Side-chain substitutions in a minibinder against a SAM-dependent methyltransferase

The target is a SAM-dependent methyltransferase, or possibly one domain of it, with this sequence: MTITYPDIKPWGRSFEDYVRMFSLTPADLKRKILGCGDGPASFNAELTECGGNIVSIDPVYSFSADQIRERIGETCDYVLDQTRKNQDKFVWQEIGSIAELERRRMSAMAKFLEDFPKGVVQKRYLAGELPSLPFGDGEFDLALCSHLLFLYTDNLSLDFHLRSMAELCRVAKEVRIFPLLDVNGNRSTYIDLLTDFLRAEKRDVMEVKVAYEFQKGGNTMLKIC

The starting minibinder has this sequence: MSRSELVLLLVRVVEELVDEGFDIDSEKVARKIIKADQKDLDIAYKFAQEGRYEEAVRFFERK

Modelled complex:
């Protein structure tokens, strides 16, 4: 079953968040990067300002900047309220408060919205979705999948995860997935199955501890080469 | 057909049967499909080619 735009609340993370979630080194930032499921994250915009080479793909990119802005405004209070009700499931050492979380996410999404019309013209944002991407074999050096796979284990089937992982490995030489927890804070039950699948295809699969943690225990990415 | 293509096809068959109401432990069967040797994947695929989808999937319940 495919997640549609109304089912996912747009919630964007910054360049610094991506560097920490995926342990991106200066060498990584010079690679040709695919951002899969980036939504209104500012990573594409900020990396492009630094001379990077990135394409982001998300079904939300079929909408205009104004439509995306409206959806963000419609769902912001809901997302913050859910975070407030579940405060004990998050780490507050670095961010410190709901208000600071809001400021950080809104700042990132504002940068995305400002860049998005230009980025569409430059073909840096494409409408599309897993498990079928409009790219050739090995077109990218590195694919990053943030807050989509494993997170929505309850909503996206095992077939979807297997096919999506095969597709990411088809289009990119290296794949990184963050986080490895589902929305309830539990390790996704699909990780071990996907690891077995990938290793049967002779891929190196590693769980790598990273510097980012907001959801408690969500400090690990999956790295596939 | 590659091993990965066979695995993907058979897991989809499992999920389609569950969606149709068959009493199958989809995760347990999928795990066996993913770990199966080529011989067993080929046998199950032959059932699937003949339209015998339940037999293809339940083949793995005995493994």
């Amino acid at each position: 079953m495919t997640i549609t735009y109304p089912d996912i609340k747009p919630w964007g993370r910054s360049f610094e968040d991506y560097v920490r979630m995926f342990s991106l080194t200066p060498a990584d930032l010079k690679r040709k990067i695919l951002g899969c499921g980036d939504g209104p994250a500012s990573f594409n915009a900020e990396l492009t300002e630094c001379g990077g080479n990135i394409v982001s793909i998300d079904p939300v990119y079929s909408f205009s900047a104004d439509q995306i802005r409206e959806r963000i405004g419609e769902t912001c209070d809901y997302v913050l309220d859910q975070t407030r009700k579940n405060q004990d499931k998050f780490v507050w050492q670095e961010i410190g408060s709901i208000a600071e979380l809001e400021r950080r996410r809104m700042s990132a999404m504002a940068k995305f919205l400002e860049d998005f019309p230009k980025g569409v013209v430059q073909k840096r944002y494409l409408a599309g979705e897993l498990p079928s991407l409009p790219f050739g074999d090995g077109e990218f050096d590195l694919a990053l999948c943030s807050h989509l796979l494993f997170l929505y284990t309850d909503n996206l089937s095992l077939d979807f995860h297997l096919r999506s992982m095969a597709e990411l490995c088809r289009v990119a030489k290296e794949v990184r997935i963050f986080p490895l927890l589902d929305v309830n804070g539990n390790r996704s039950t699909y990780i071990d199955l996907l690891t077995d699948f990938l290793r049967a295809e002779k891929r190196d699969v590693m769980e790598v501890k990273v510097a980012y943690e907001f959801q408690k225990g969500g400090n690990t990415m999956l790295k596939i080469c | 057909m590659s091993r990965s293509e066979l695995v993907l096809l058979l897991v989809r068959v499992v999920e389609e049967l569950v969606d149709e109401g068959f009493d199958i432990d989809s995760e347990k069967v999928a795990r066996k499909i993913i770990k199966a040797d080529q011989k067993d994947l080929d046998i199950a695929y032959k059932f699937a080619q003949e339209g015998r989808y339940e037999e293809a999937v339940r083949f793995f319940e005995r493994k």

All structures and binding outcomes described here come from computation rather than measurement.

The first mutant, Leu9Glu in the binder's first helix, is predicted to be deleterious. Leu9 only grazes the target's Arg163, whereas Glu9 forms a salt bridge with it. Meanwhile, binder residues Arg12 and Ile34 lose their packing against the target's Arg163 and Leu162, respectively, which may outweigh the new charge pair. The starting design remains the current lead.

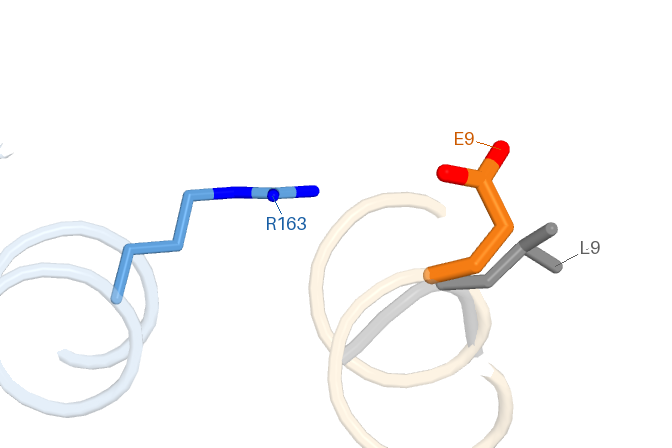
Leu9Glu is shown with target Arg163, the old side chain in gray, the new one in orange and the target residue in blue. Only one of the repeated predictions is pictured each time, with dashes for its possible hydrogen bonds; the description keeps to bonds found in a majority of the models.

Arg12Asp, on the same helix, gives a large predicted loss. Arg12 lies against the target's Asp159 and Arg163, forming a salt bridge with the former despite the like charge of the latter. Aspartate gives up these contacts and places a negative charge near Asp159, probably turning attraction into repulsion.

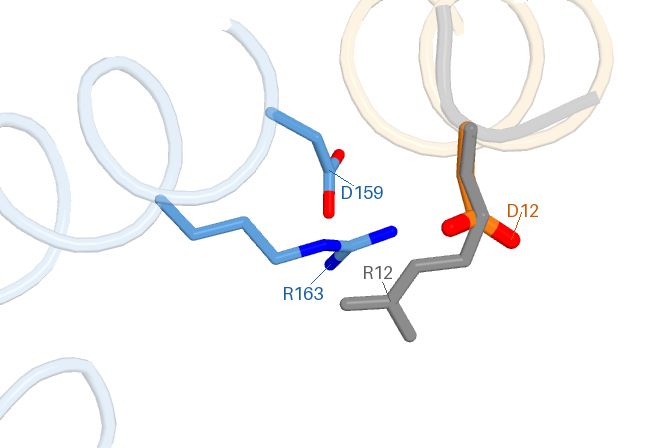
Arg12Asp is shown with target Asp159 and Arg163.

Together, Arg3Val, Val7Leu and Leu8Val are computed to be strongly unfavorable. In the current lead, Arg3 brushes the target's Ala200 and Glu201, Val7 rests on its Phe197, and Leu8 contacts its Leu162, Arg163 and Phe197. The mutant cannot be placed reliably on the target, so neither a particular contact nor a single substitution can be blamed.

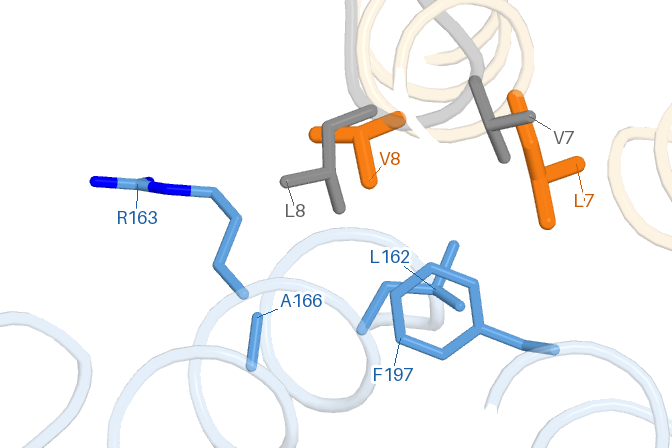
Leu8Val and Val7Leu appear with target Leu162, Arg163, Ala166 and Phe197.

Leu8Phe with Glu50Gln is predicted to be beneficial. Phe8 keeps leucine's packing partners and also reaches the target's Ala166, although a backbone hydrogen bond with Arg163 disappears. Nearby, the target's Glu201 trades its contacts with binder Ser4 for a salt bridge with binder Arg3. Position 50, in the third helix, has no stable target contact before or after, so fuller packing by the aromatic ring is the likelier explanation, though neither substitution is tested alone. This mutant becomes the current lead.

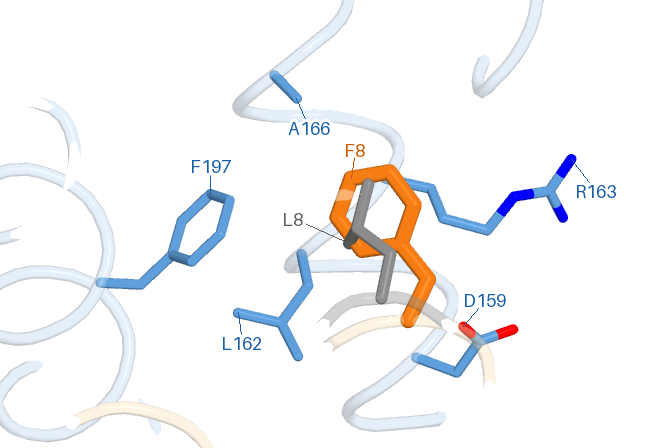
Leu8Phe is shown with target Asp159, Leu162, Arg163, Ala166 and Phe197.

In the second helix, Lys35Arg is predicted to be neutral. Lysine packs against the target's Asp196 and forms a salt bridge with it, while arginine keeps only the bridge. Either positive side chain seems to serve, and the current lead retains lysine.

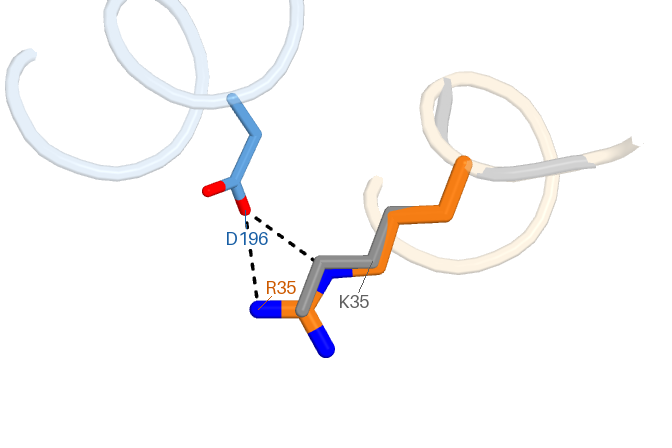
Lys35Arg appears beside target Asp196.

A large predicted loss follows Val11Arg with Glu15Tyr. Val11 normally nestles against the target's Leu158, Asp159 and Leu162, while Glu15 hydrogen bonds to the backbone of Leu158 and Asp159. No dependable bound arrangement emerges for the mutant. A long, charged residue may fit poorly in valine's largely nonpolar site, and tyrosine may not reproduce the carboxylate's bonds, but these effects cannot be separated.

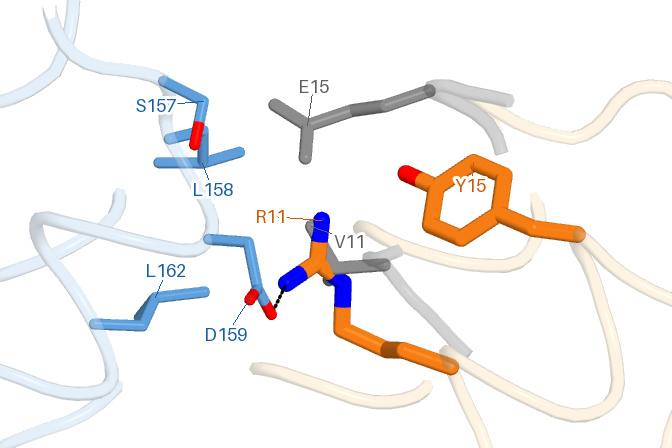
Val11Arg and Glu15Tyr are shown with target Ser157, Leu158, Asp159 and Leu162.

The mutant carrying Phe8Tyr and Arg12Gly is computed to be unfavorable. Tyr8 still meets the target's Leu162 and Arg163 but loses Ala166 and Phe197, perhaps because its hydroxyl suits that nonpolar surface poorly. Gly12, having no side chain, forfeits the salt bridge to the target's Asp159. Either change could account for the result.

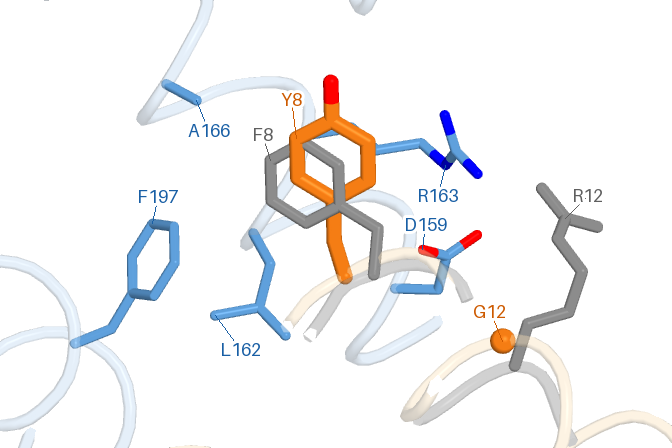
Phe8Tyr and Arg12Gly appear with target Asp159, Leu162, Arg163, Ala166 and Phe197.

Combining Arg3Leu, Val7Phe and Phe8Arg is predicted to be highly deleterious. These substitutions remove the charge that pairs with the target's Glu201, enlarge a residue resting on its Phe197, and put a positive charge where the ring meets its Leu162 and Arg163. Each could plausibly do harm, but the modelled complex is too uncertain to show which does.

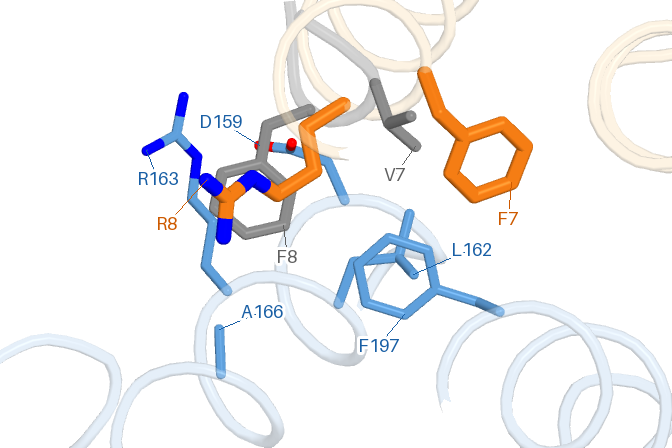
Phe8Arg and Val7Phe are shown with target Asp159, Leu162, Arg163, Ala166 and Phe197.

Arg3Asn, Phe8His and Glu15Tyr together produce a large predicted loss. Asparagine cannot replace Arg3's salt bridge to the target's Glu201, histidine is smaller and more polar than phenylalanine, and tyrosine lacks the carboxylate that engages the target backbone. With no trustworthy placement of the mutant, these explanations remain chemical inferences.

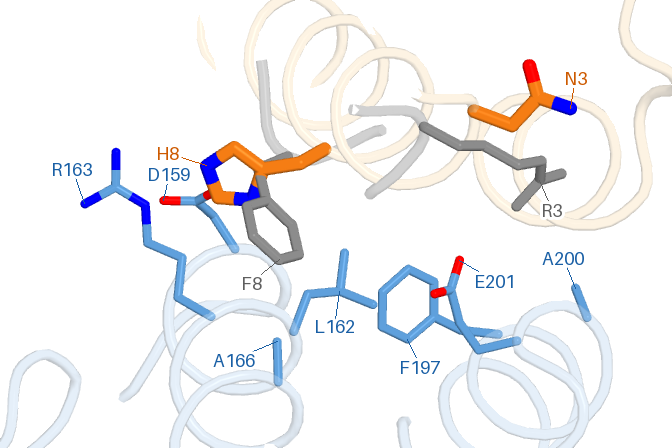
Phe8His and Arg3Asn appear with target residues including Leu162, Arg163, Phe197 and Glu201.

The pair Arg12Lys and Ile34Leu is computed to be strongly unfavorable. Lys12 keeps the positive charge but holds no lasting target contact, so the bridge to Asp159 is gone. In the second helix, Leu34 retains the target's Leu193 and Phe197 while exchanging Asp196 for Leu162. Binder Glu15 also loses its bond to the backbone of target Leu158. Even conservative substitutions can thus unsettle an interface, although the share of each is unknown.

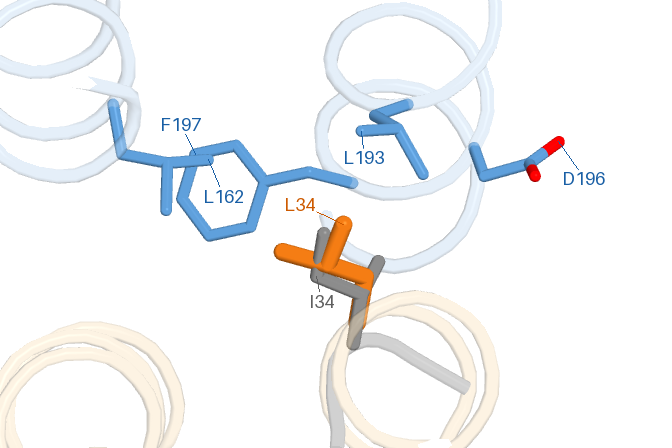
Ile34Leu is shown with target Leu162, Leu193, Asp196 and Phe197.

On its own, Phe8Glu is predicted to be deleterious. Glutamate stays against the target's Arg163 but abandons Leu162, Ala166 and Phe197. New contacts elsewhere, including a hydrogen bond from binder Glu15 to target Ser157, apparently do not compensate. This single substitution suggests that position 8 contributes mainly through hydrophobic packing, even with a positive target residue next to it.

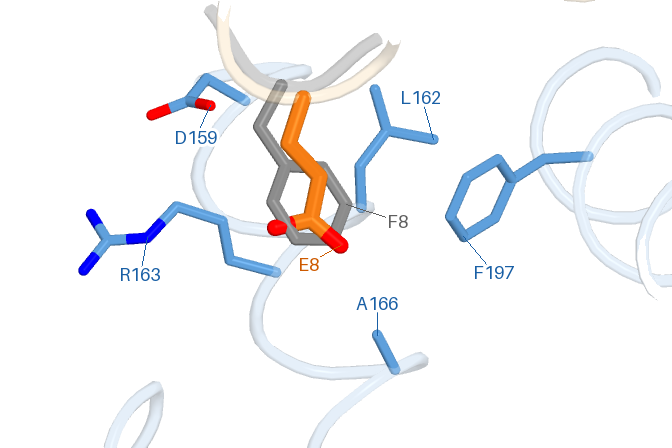
Phe8Glu appears with target Asp159, Leu162, Arg163, Ala166 and Phe197.

For Phe8Ala, Glu15Met and Lys35Ser combined, the predicted loss is large. The mutant lacks the ring that spans the target's Leu162 and Phe197, the carboxylate that bonds to its backbone, and the charge that pairs with its Asp196. Removing them together may explain why no convincing complex is found.

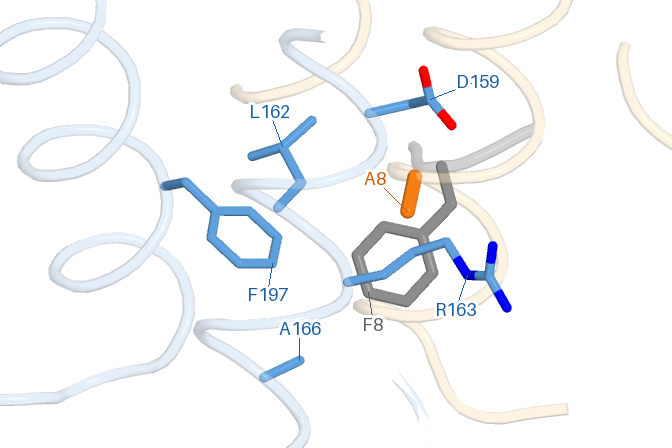
Phe8Ala is shown with target Asp159, Leu162, Arg163, Ala166 and Phe197.

Glu15Asp alone is predicted to be highly deleterious. Glu15 hydrogen bonds to the backbone of the target's Leu158 and Asp159, despite the nearby negative charge of Asp159. Aspartate, shorter by one methylene group, loses those bonds and only skims Asp159. Because the charge is unchanged, reach appears to be what matters.

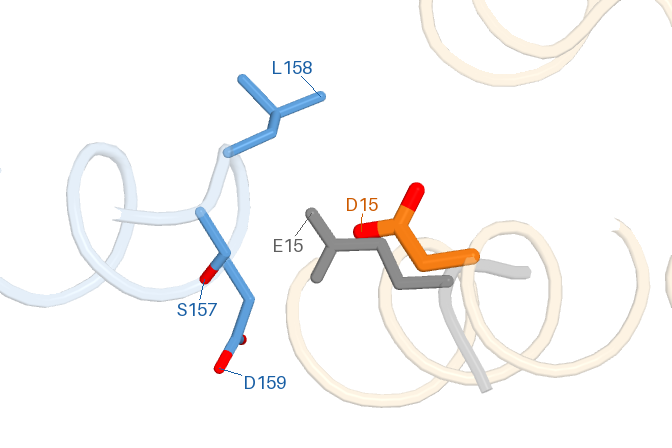
Glu15Asp appears with target Ser157, Leu158 and Asp159.

Glu27Leu, in the second helix, brings a predicted gain. Glutamate makes only glancing contact with the target's Thr189 and Leu193, whereas leucine settles against Tyr190 and Leu193. A nonpolar side chain probably suits these aromatic and aliphatic neighbors better than a carboxylate. Elsewhere, binder Arg31 gains a salt bridge to target Asp196, while binder Arg3 loses its bridge to Glu201. The current lead now carries Leu27 along with Phe8 and Gln50.

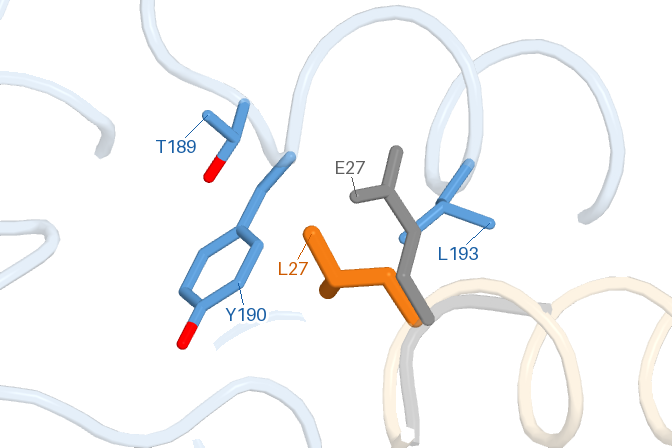
Glu27Leu is shown with target Thr189, Tyr190 and Leu193.

Leu9Asp is computed to be neutral and is not kept. Aspartate replaces leucine's faint contact with the target's Arg163 by a salt bridge, as glutamate does in the starting design. Neither acid yields a predicted gain, perhaps because the charge pair scarcely repays the cost of shedding water.

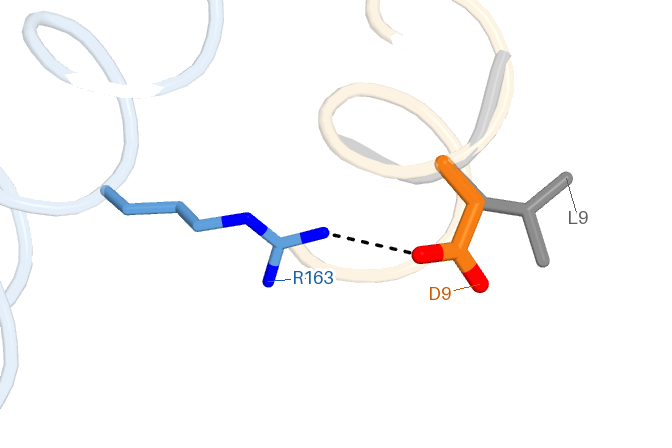
Leu9Asp appears beside target Arg163.

The combination of Ser4Ala, Lys35Arg and Ala44Gly is computed to be favorable and becomes the current lead. Ala4 rests on the target's Phe197 just as serine does, Arg35 preserves the salt bridge to its Asp196, and position 44 in the third helix has no persistent target contact either way. The contacts do not explain the gain. Alanine may suit the aromatic surface better, and Lys35Arg alone is neutral in an earlier lead, but no one substitution can be credited.

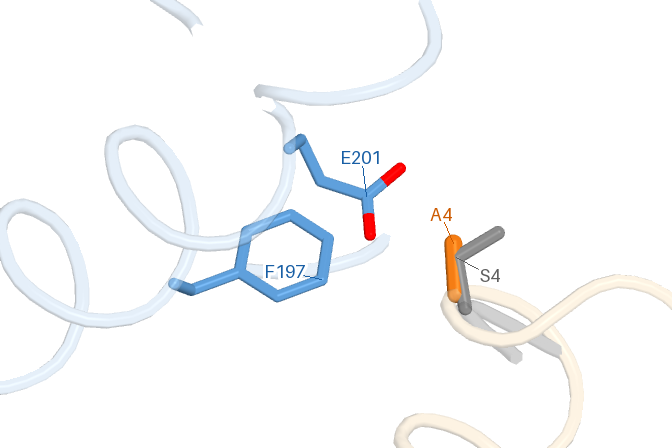
Ser4Ala is shown with target Phe197 and Glu201.

The best design overall carries Ser4Ala, Leu8Phe, Glu27Leu, Lys35Arg, Ala44Gly and Glu50Gln. It shows a large predicted gain over the start, and its interface is modelled with confidence.

Its sequence is: MSRAELVFLLVRVVEELVDEGFDIDSLKVARKIIRADQKDLDIGYKFAQQGRYEEAVRFFERK

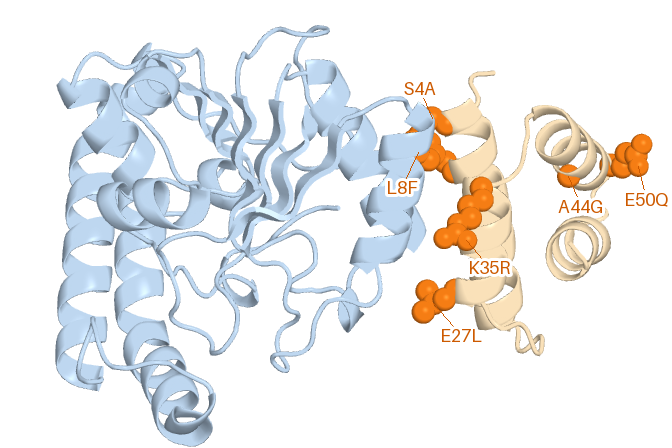
The whole final complex shows the target in pale blue and the binder in pale orange, with side chains that differ from the start as orange spheres.

Against this target, the predictions favor a binder that lays nonpolar side chains from two helices across the target's Leu158, Leu162, Ala166, Tyr190, Leu193 and Phe197. Phenylalanine is the preferred residue among those tried at binder position 8, and leucine is preferred to glutamate at position 27. The binder's Ala4, Val7, Val11 and Ile34 complete this surface, although none is tested in isolation.

Around that core, the favored polar residues are glutamate at position 15, long enough to reach the target backbone at Leu158 and Asp159, and arginine at position 12, paired with the target's Asp159. Lysine or arginine at position 35 serves the target's Asp196, while the bridge from binder Arg3 to target Glu201 seems dispensable. The predictions argue against shortening Glu15, placing an acid at position 8 or 12, or expecting a gain from an added salt bridge at position 9. More tentatively, since the evidence comes from combined substitutions, they also discourage small, polar or positive residues at position 8 and a bulky charged one at position 11.